# Fitting a minibinder to the helices of RadC

The starting design was a 78-residue minibinder with its first helix laid against the DNA repair protein RadC, from a Deltaproteobacteria bacterium.

Target sequence: MEETVQRETTAIEIVKIQMVRDGSIEYGNKPISRPQELAELGLKLLKNADREMFILVCLNAKNFVNCIHLVAIGALDRTVVTPREVLKAALMSNAASIAFIHNHPSNDPQPSPEDVSMTKTLQKCADLFQIRVLDHVIVADDGRYESFAEKKIL

Starting binder: QLSFAEQLDLLDIASAGFDYAARNGVDVDDADFSATFEPSDDDDDDDDDYSEIEFTIGDYSFIRDGNGNIYVRRRRRR

In silico complex, binder last:
């Protein structure tokens, strides 16, 4: 017996990429059809938050929420809320469409110029992946909100 | 249209493009974005000849080289 070990094969790793569940919340069992519904979801997630937080909502083809990603604390920081982080989460969630929700520390839901430019850039990137951005909603603790879709920013 | 592998690769290339734009003062807010996909063989990208994806921000294109590094070039004007 000699070099039976002259085989021409090598081990190839078989791997899987997975999302890992981090928690859950309860909300209505119906599709998202209006900005108010996104705002209500946002209030559940961000009520009494002491800082700005940026939420990605991933929706299926029937506009039901698949999952929610807390993308960042300090949503105005473009080094944290990036096309990579947003679209990676959307792709891993198999989203047909997405929406954004965030709050302001001032509790004023008026969009800033930075909010607008960031949202438009994210939308342009999502379009390359055929993922529609339905809306971006900024929420305040008292229930006021601003919808980018209603303001025709999107 | 895009396979999941292609989506991930596009995402990686586009992310490098946005990082470049931020470091070099390229205004992305008014720029057009596009991606072009060159067909590769049916193999995995074994030795295939090239990056299959070119991502563009305005006049700048981003392509992966044969070592896996993403590089930038300025697009030719019409």
């Amino acid at each position: 017996m000699e070099e039976t070990v002259q085989r021409e094969t090598t081990a190839i790793e078989i791997v899987k990429i997975q999302m890992v569940r981090d928690g859950s919340i309860e909300y209505g069992n119906k599709p998202i059809s209006r900005p108010q519904e996104l705002a209500e979801l946002g209030l559940k997630l961000l009520k009494n938050a002491d800082r700005e937080m940026f939420i990605l909502v991933c929706l299926n083809a029937k506009n039901f929420v698949n999952c929610i990603h807390l993308v960042a604390i300090g949503a105005l920081d473009r080094t944290v809320v990036t096309p990579r982080e947003v679209l990676k989460a959307a792709l891993m969630s198999n989203a047909a469409s997405i929406a954004f929700i965030h709050n302001h520390p001032s509790n004023d839901p008026q969009p800033s110029p930075e909010d607008v430019s960031m949202t438009k850039t994210l939308q342009k990137c999502a379009d390359l992946f055929q993922i529609r951005v339905l809306d971006h909603v900024i929420v305040a603790d008292d229930g006021r909100y601003e919808s980018f879709a209603e303001k025709k920013i999107l | 249209q895009l396979s999941f592998a292609e989506q991930l690769d596009l995402l990686d290339i586009a992310s490098a493009g946005f990082d470049y734009a931020a470091r070099n003062g390229v205004d992305v807010d008014d720029a057009d974005f596009s991606a072009t996909f060159e067909p590769s063989d049916d193999d995995d990208d074994d030795d295939d000849d090239y990056s299959e994806i070119e991502f563009t921000i305005g006049d700048y294109s981003f392509i992966r080289d044969g070592n896996g590094n993403i590089y930038v070039r300025r697009r030719r004007r019409r």

Along that helix, Phe4, Gln7, Leu10, Leu11 and Phe18 covered a largely hydrophobic target surface that included Pro83, Leu87, Leu91, Cys125 and Phe129. The binder's Asp12 and Ser15 met the target's Arg84. Beyond the helix, a loop hydrogen-bonded through its backbone to the target's Lys124, and the binder's Phe33 and Phe55 reached across from neighboring strands.

All structures and binding effects here were computed, and only experiments could confirm them. At each step, a script made swaps in the parent, the best design so far.

## The helix and the strand beside it

Step 1 tried L10P/F33I, and predicted affinity fell sharply. No reliable bound structure emerged. Leu10 had touched the target's Phe129, and Phe33 its Thr121, Lys124 and Cys125. Proline lacks the backbone NH that a helix needs, a plausible cause, though the smaller isoleucine may have contributed.

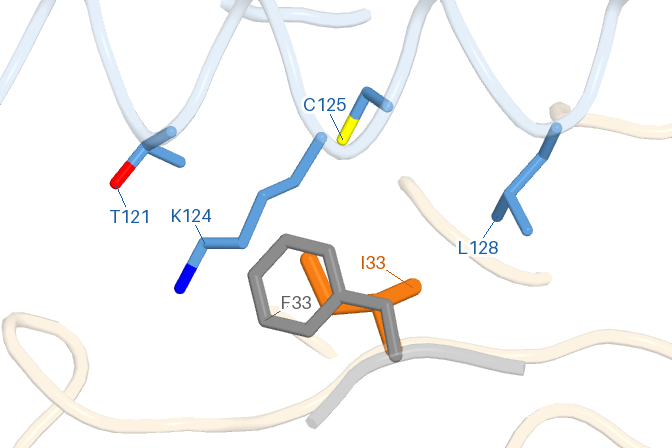
F33I overlaid on the parent's pose near Thr121, Lys124, Cys125 and Leu128, with the old side chain gray, the new one orange and target residues blue. In every panel, a dashed line is a polar contact in that particular model; the description keeps to bonds found in a majority of the models.

In step 2, L8Q/F33L shifted predicted binding unfavorably. Leu8 had only grazed the target, but Leu33 kept just Lys124 from the ring's former partners. The binder's Asp12 also lost its salt bridge, while Asp29 gained one with the target's Arg78. Leucine may have been too small to span this patch.

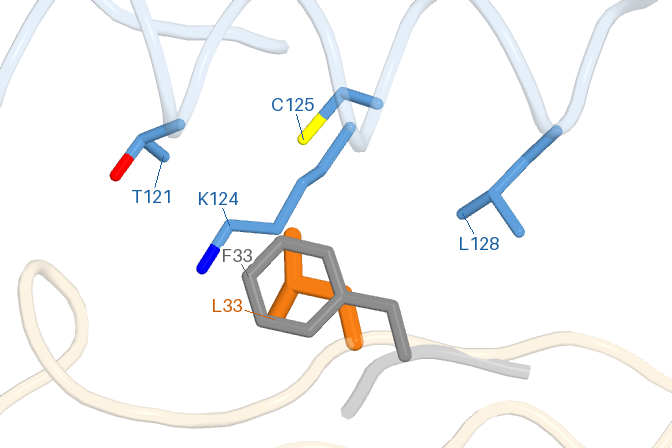
F33L beside the target's Thr121, Lys124, Cys125 and Leu128.

Following F18M/Y20W in step 3, the target was predicted to be bound far better, and this became the parent. Met18 retained the target's Pro83 and Cys125 but let go of Thr121. Neither residue at position 20 made lasting contact. Flexible methionine may have fitted more easily than a rigid ring, although the swaps were never separated.

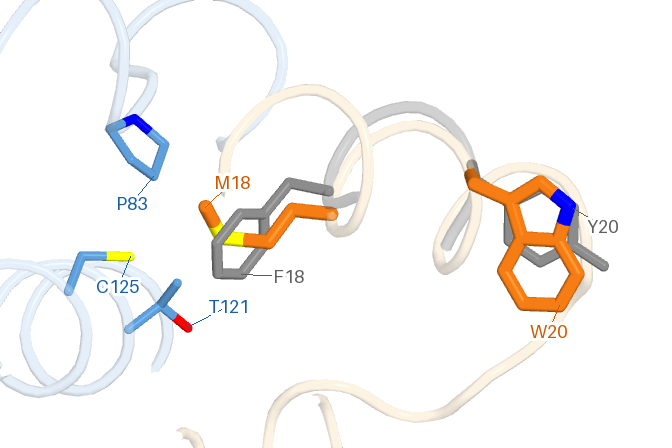
F18M/Y20W with the target's Pro83, Thr121 and Cys125.

Step 4, Q1S/A22F, sent predicted affinity down. Ser1 brushed the target's Gln130 and Phe22 reached its Arg78, but the binder shifted position. Met18 came away from the target's Pro83 and Cys125, and Phe4 from its Leu91, losses that apparently outweighed the gains.

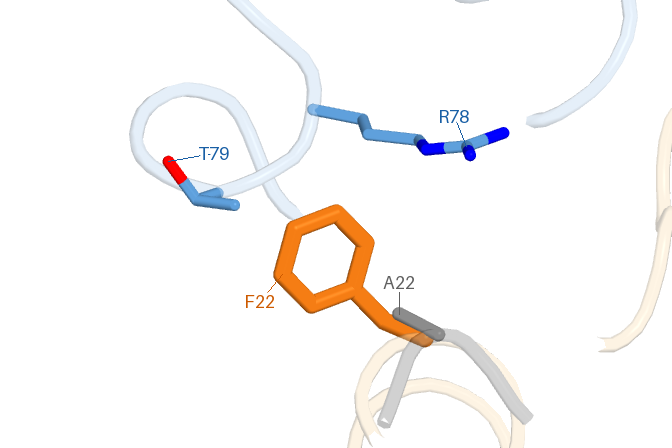
A22F near the target's Arg78 and Thr79, with the old binder overlaid on the new pose.

## The hydrophobic face of the helix

Placed in the parent at step 5, L10Y/L11P greatly weakened predicted binding, leaving no dependable pose. Leu10 had rested against the target's Phe129, and Leu11 among its Arg84, Leu87, Lys88 and Phe129. Proline probably both emptied that site and distorted the helix, so tyrosine could not be judged separately.

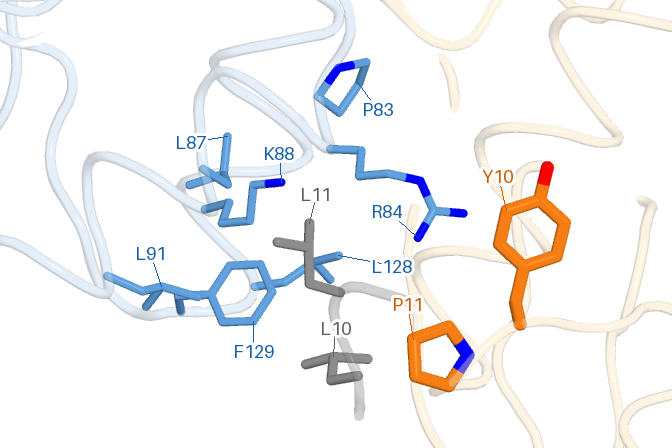
L10Y/L11P overlaid on the parent's pose, facing the target's Arg84, Leu87, Lys88 and Phe129.

After A14Y/A31W in step 6, the target was expected to be bound far worse, again without a trustworthy structure. Ala14 had sat at the edge of the target's Leu128, and Ala31 had bonded to its Lys124 through the backbone. Either position may have lacked room for a large ring.

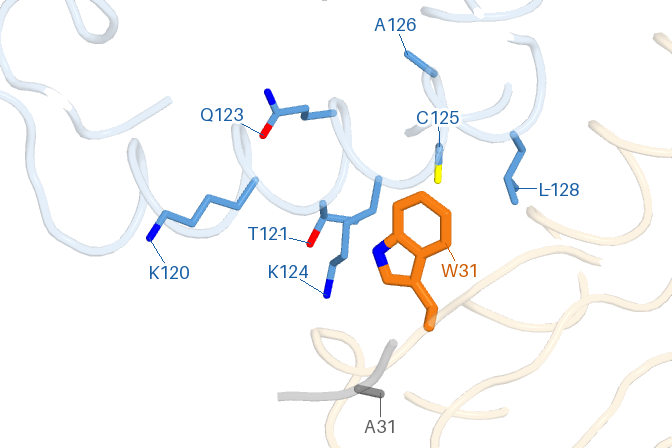
A31W overlaid on the parent's pose near the target's Thr121, Lys124 and Leu128.

Step 7 brought F4Y/L11G/S15G and a steep drop in predicted affinity. The complex could not be modelled convincingly. Phe4 had covered the target's Leu91 and Met92, while Leu11 and Ser15 had both touched its Arg84. The glycines removed interface side chains and likely loosened the helix as well.

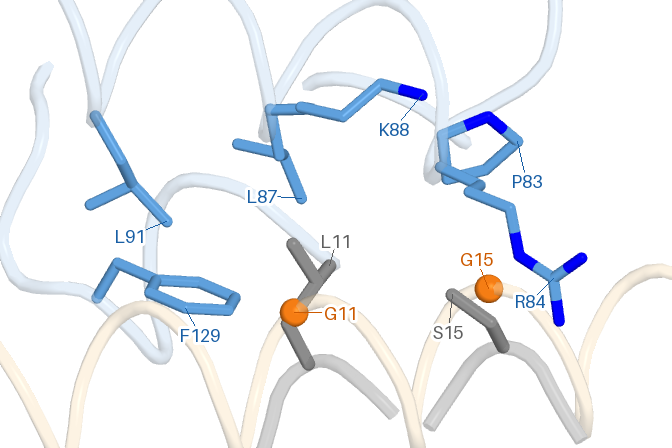
L11G/S15G opposite the target's Arg84, Leu87, Lys88 and Phe129.

In step 8, Q1S/A14V/Y71F moved predicted binding favorably and was carried forward. Ser1 and Phe71 stayed clear of the target. Val14 lightly touched its Cys125 as well as Leu128, and the binder's Leu10 gained Leu128, though Met18 lost Pro83. Valine may have filled a small gap, but its effect was not isolated.

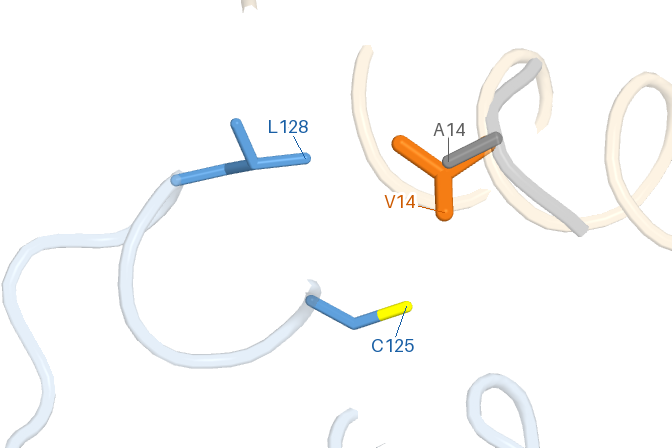
A14V beside the target's Cys125 and Leu128.

## The helix's tip and the outer surface

With F4R/D32E in step 9, the target was predicted to be bound better, giving a new parent. Where Phe4 had made hydrophobic contact, Arg4 hydrogen-bonded to the target's Asn94 and the backbone of its Leu91. Val14 settled against the target's Cys125 and Phe129, and Met18 regained Pro83. Position 32 remained outside the interface, so arginine's fit to this polar rim seemed the likelier cause.

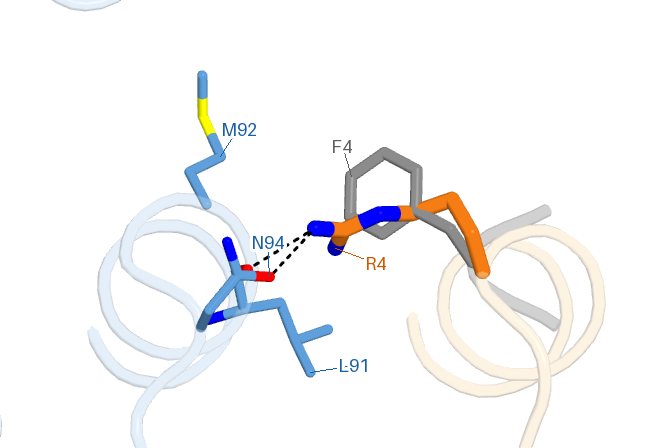
F4R with the target's Leu91, Met92 and Asn94.

Step 10, A5K/D59R, left predicted affinity essentially flat, and the parent stayed. Neither position engaged the target before or after, so the added positive charge had no evident partner.

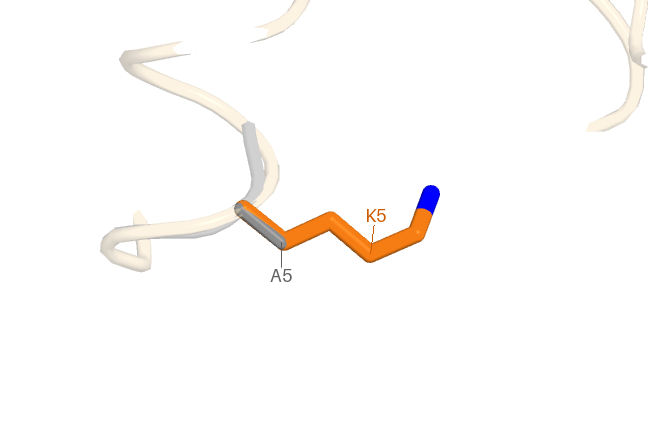
A5K with the old binder overlaid on the new pose and no target residue close enough to draw.

Introduced at step 11, A22F/D59R kept predicted binding about where it was. Phe22 lay against the target's Arg78, which alanine had not reached, and Arg59 remained uninvolved. Aromatic rings can pair well with arginine, but this contact brought no apparent benefit.

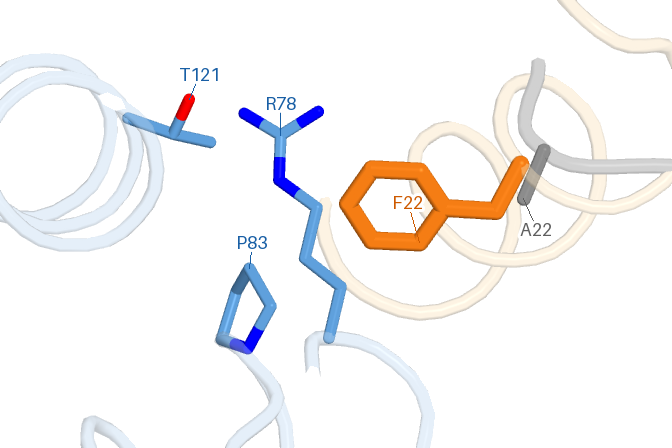
A22F near the target's Arg78, Pro83 and Thr121.

Following A22F/R77S in step 12, the target was expected to be bound about as well as by the parent. Phe22 again found the target's Arg78, while position 77, in the binder's tail, stayed out of the interface.

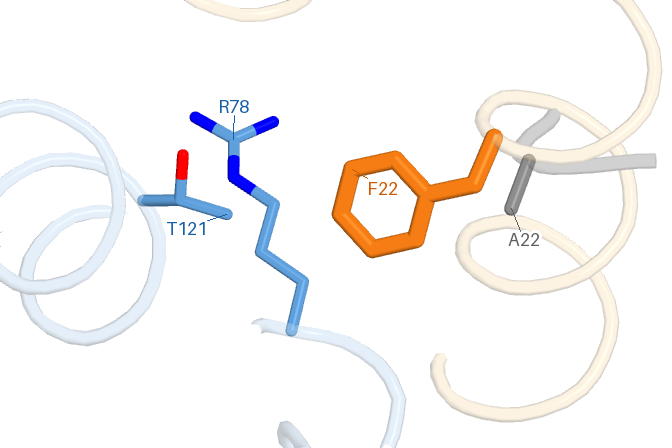
A22F next to the target's Arg78 and Thr121.

## The loop and the helix's far end

Step 13 tested V28Q/A35F, and predicted affinity went down. Gln28 preserved the backbone bond to the target's Lys124. Phe35 pressed against the target's Leu128, which alanine had only skimmed, while the binder's Leu10 lost that same residue and Leu11 lost Leu91. Despite some gains elsewhere, the ring may have competed with the helix for space.

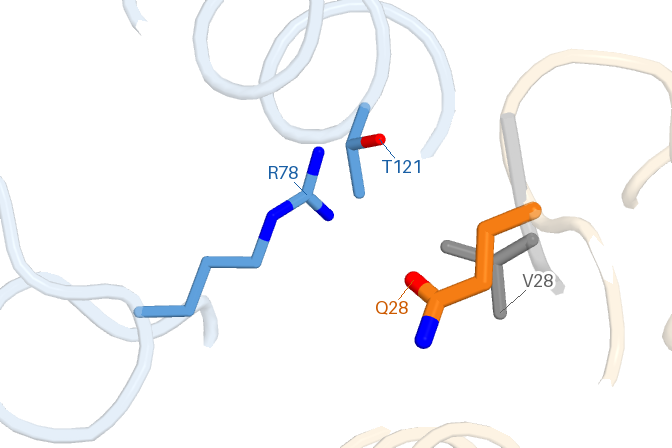
V28Q near the target's Arg78 and Thr121.

In step 14, A16V/A22F/S61T made little difference to predicted binding. Val16 merely brushed the target's Arg84, as alanine had, and Thr61 was out of contact. Phe22 returned to the target's Arg78 and Leu11 regained its Leu87, without a clear payoff.

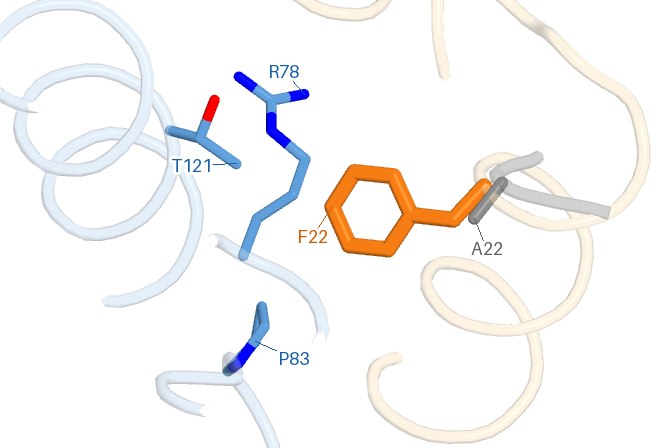
A22F alongside the target's Arg78, Pro83 and Thr121.

After S1N/L10I/M18Q in step 15, the target was predicted to be bound far worse. Asn1 lost a faint touch on the target's Gln130. Ile10 kept Phe129 but not Leu128, and Gln18 kept Pro83 but not Cys125. A branched residue at 10 and a polar amide at 18 probably covered this hydrophobic surface less well, though their shares could not be separated.

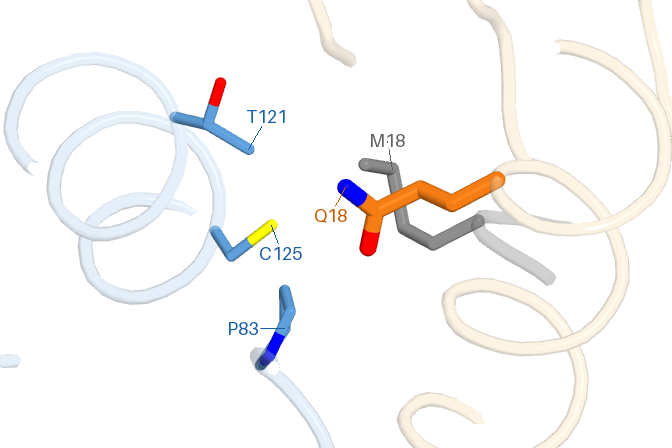
M18Q facing the target's Pro83, Thr121 and Cys125.

Step 16, A16V/S61T, held predicted affinity roughly level. Val16 traded a glancing contact with the target's Arg84 for one with its Val5, and Thr61 stayed uninvolved. The target's Arg7 bonded to the binder's Asp12 and Gly68 but also approached the like-charged Arg64. These contacts near the target's N-terminus gave no net advantage.

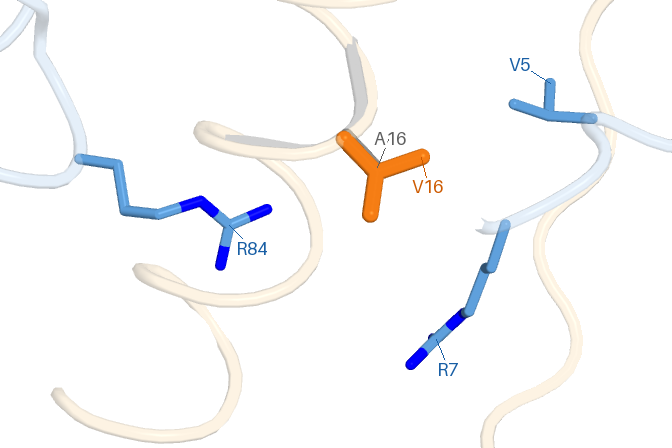
A16V with the target's Val5, Arg7 and Arg84, the old binder overlaid on the new pose.

Added at step 17, I13V/A22F left predicted binding much as before. Position 13 did not engage the target, and Phe22 once more met its Arg78. The ring thus looked neutral in this parent, suggesting that the loss in step 4 depended on its context.

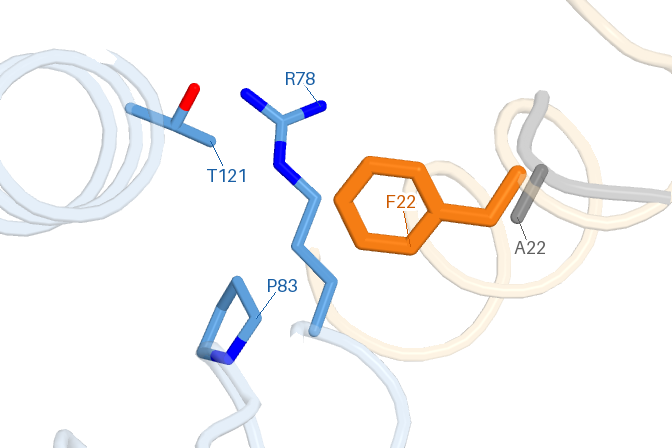
A22F beside the target's Arg78, Pro83 and Thr121.

## Around the target's Leu128 and Phe129

Following Q7W/A35W in step 18, the target was expected to be bound worse. Trp7 extended from the target's Leu91 to its Phe129 and Gln130, and Trp35 both leaned on Leu128 and hydrogen-bonded to its backbone. However, Leu10 lost the target's Leu128, Val14 its Cys125 and Met18 its Pro83. The large rings seemed to gain contact at the helix's expense.

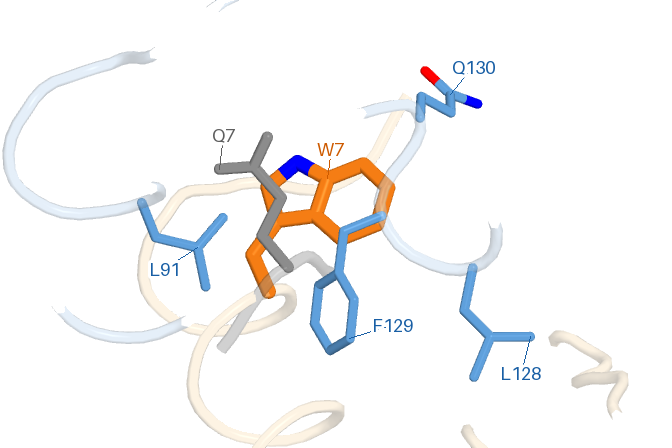
Q7W among the target's Leu91, Leu128, Phe129 and Gln130.

Step 19 combined Q7I/A31W/A35Y, and predicted affinity dropped steeply. Ile7 added the target's Phe129, and Trp31 kept the backbone bond to its Lys124. Tyr35 settled on the target's Leu128, which Leu10 again lost, and Arg4's hydrogen bonds disappeared. Crowding was a plausible explanation, although the three swaps were not tested separately.

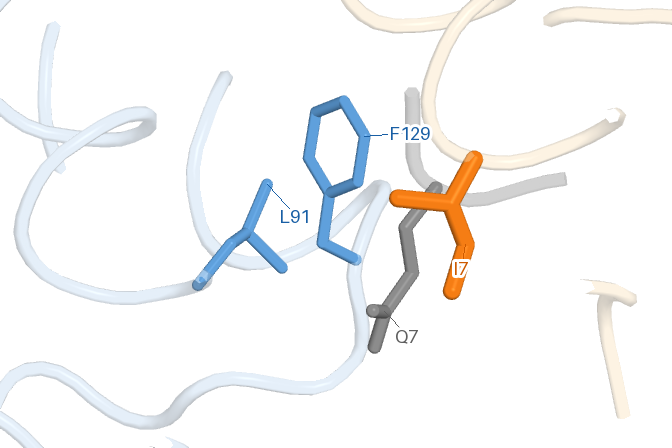
Q7I beside the target's Leu91 and Phe129.

## The whole interface

The best design came from step 9 and carried Q1S/F4R/A14V/F18M/Y20W/D32E/Y71F. It was predicted to bind far better than the start, with a confidently modelled interface.

Final binder: SLSRAEQLDLLDIVSAGMDWAARNGVDVDDAEFSATFEPSDDDDDDDDDYSEIEFTIGDYSFIRDGNGNIFVRRRRRR

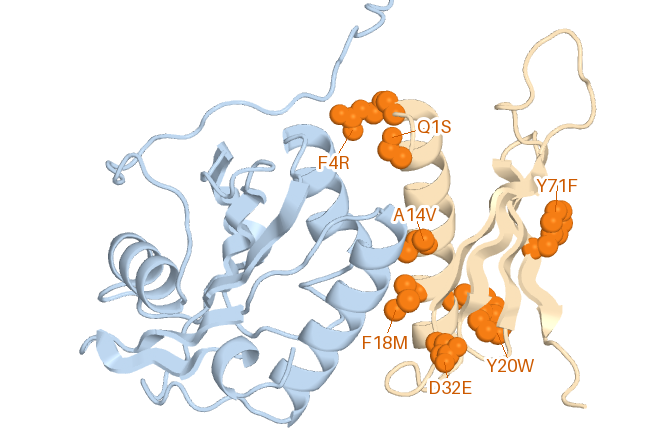
The final complex, with the target pale blue, the binder pale orange and side chains that differ from the start as orange spheres.

The predictions favored an unbroken helix with a moderately sized hydrophobic face: Leu10 against the target's Leu128 and Phe129, Leu11 against its Lys88, Leu91 and Phe129, Val14 against its Cys125 and Phe129, and Met18 against its Pro83 and Cys125. At the rim, they favored a long hydrogen-bond donor, Arg4, reaching the target's Asn94 and Leu91 backbone.

Beside the helix, the favored design kept aromatic Phe33 across the target's Thr121, Lys124 and Cys125, and Phe55 on its Leu128. The binder's Val28, Asp29 and Ala31 held the target's Lys124 through their backbones, while Asp29's acidic side chain suited its Arg78 and Ser117.

Predicted binding suffered in variants with proline or glycine in the helix, aliphatic replacements for Phe33, glutamine at 18, or large rings at 14, 31 or 35, though each came with other swaps. Every ring tried at 35 coincided with Leu10 leaving the target's Leu128. Overall, the predictions favored keeping the helix seated over adding contacts around its edges.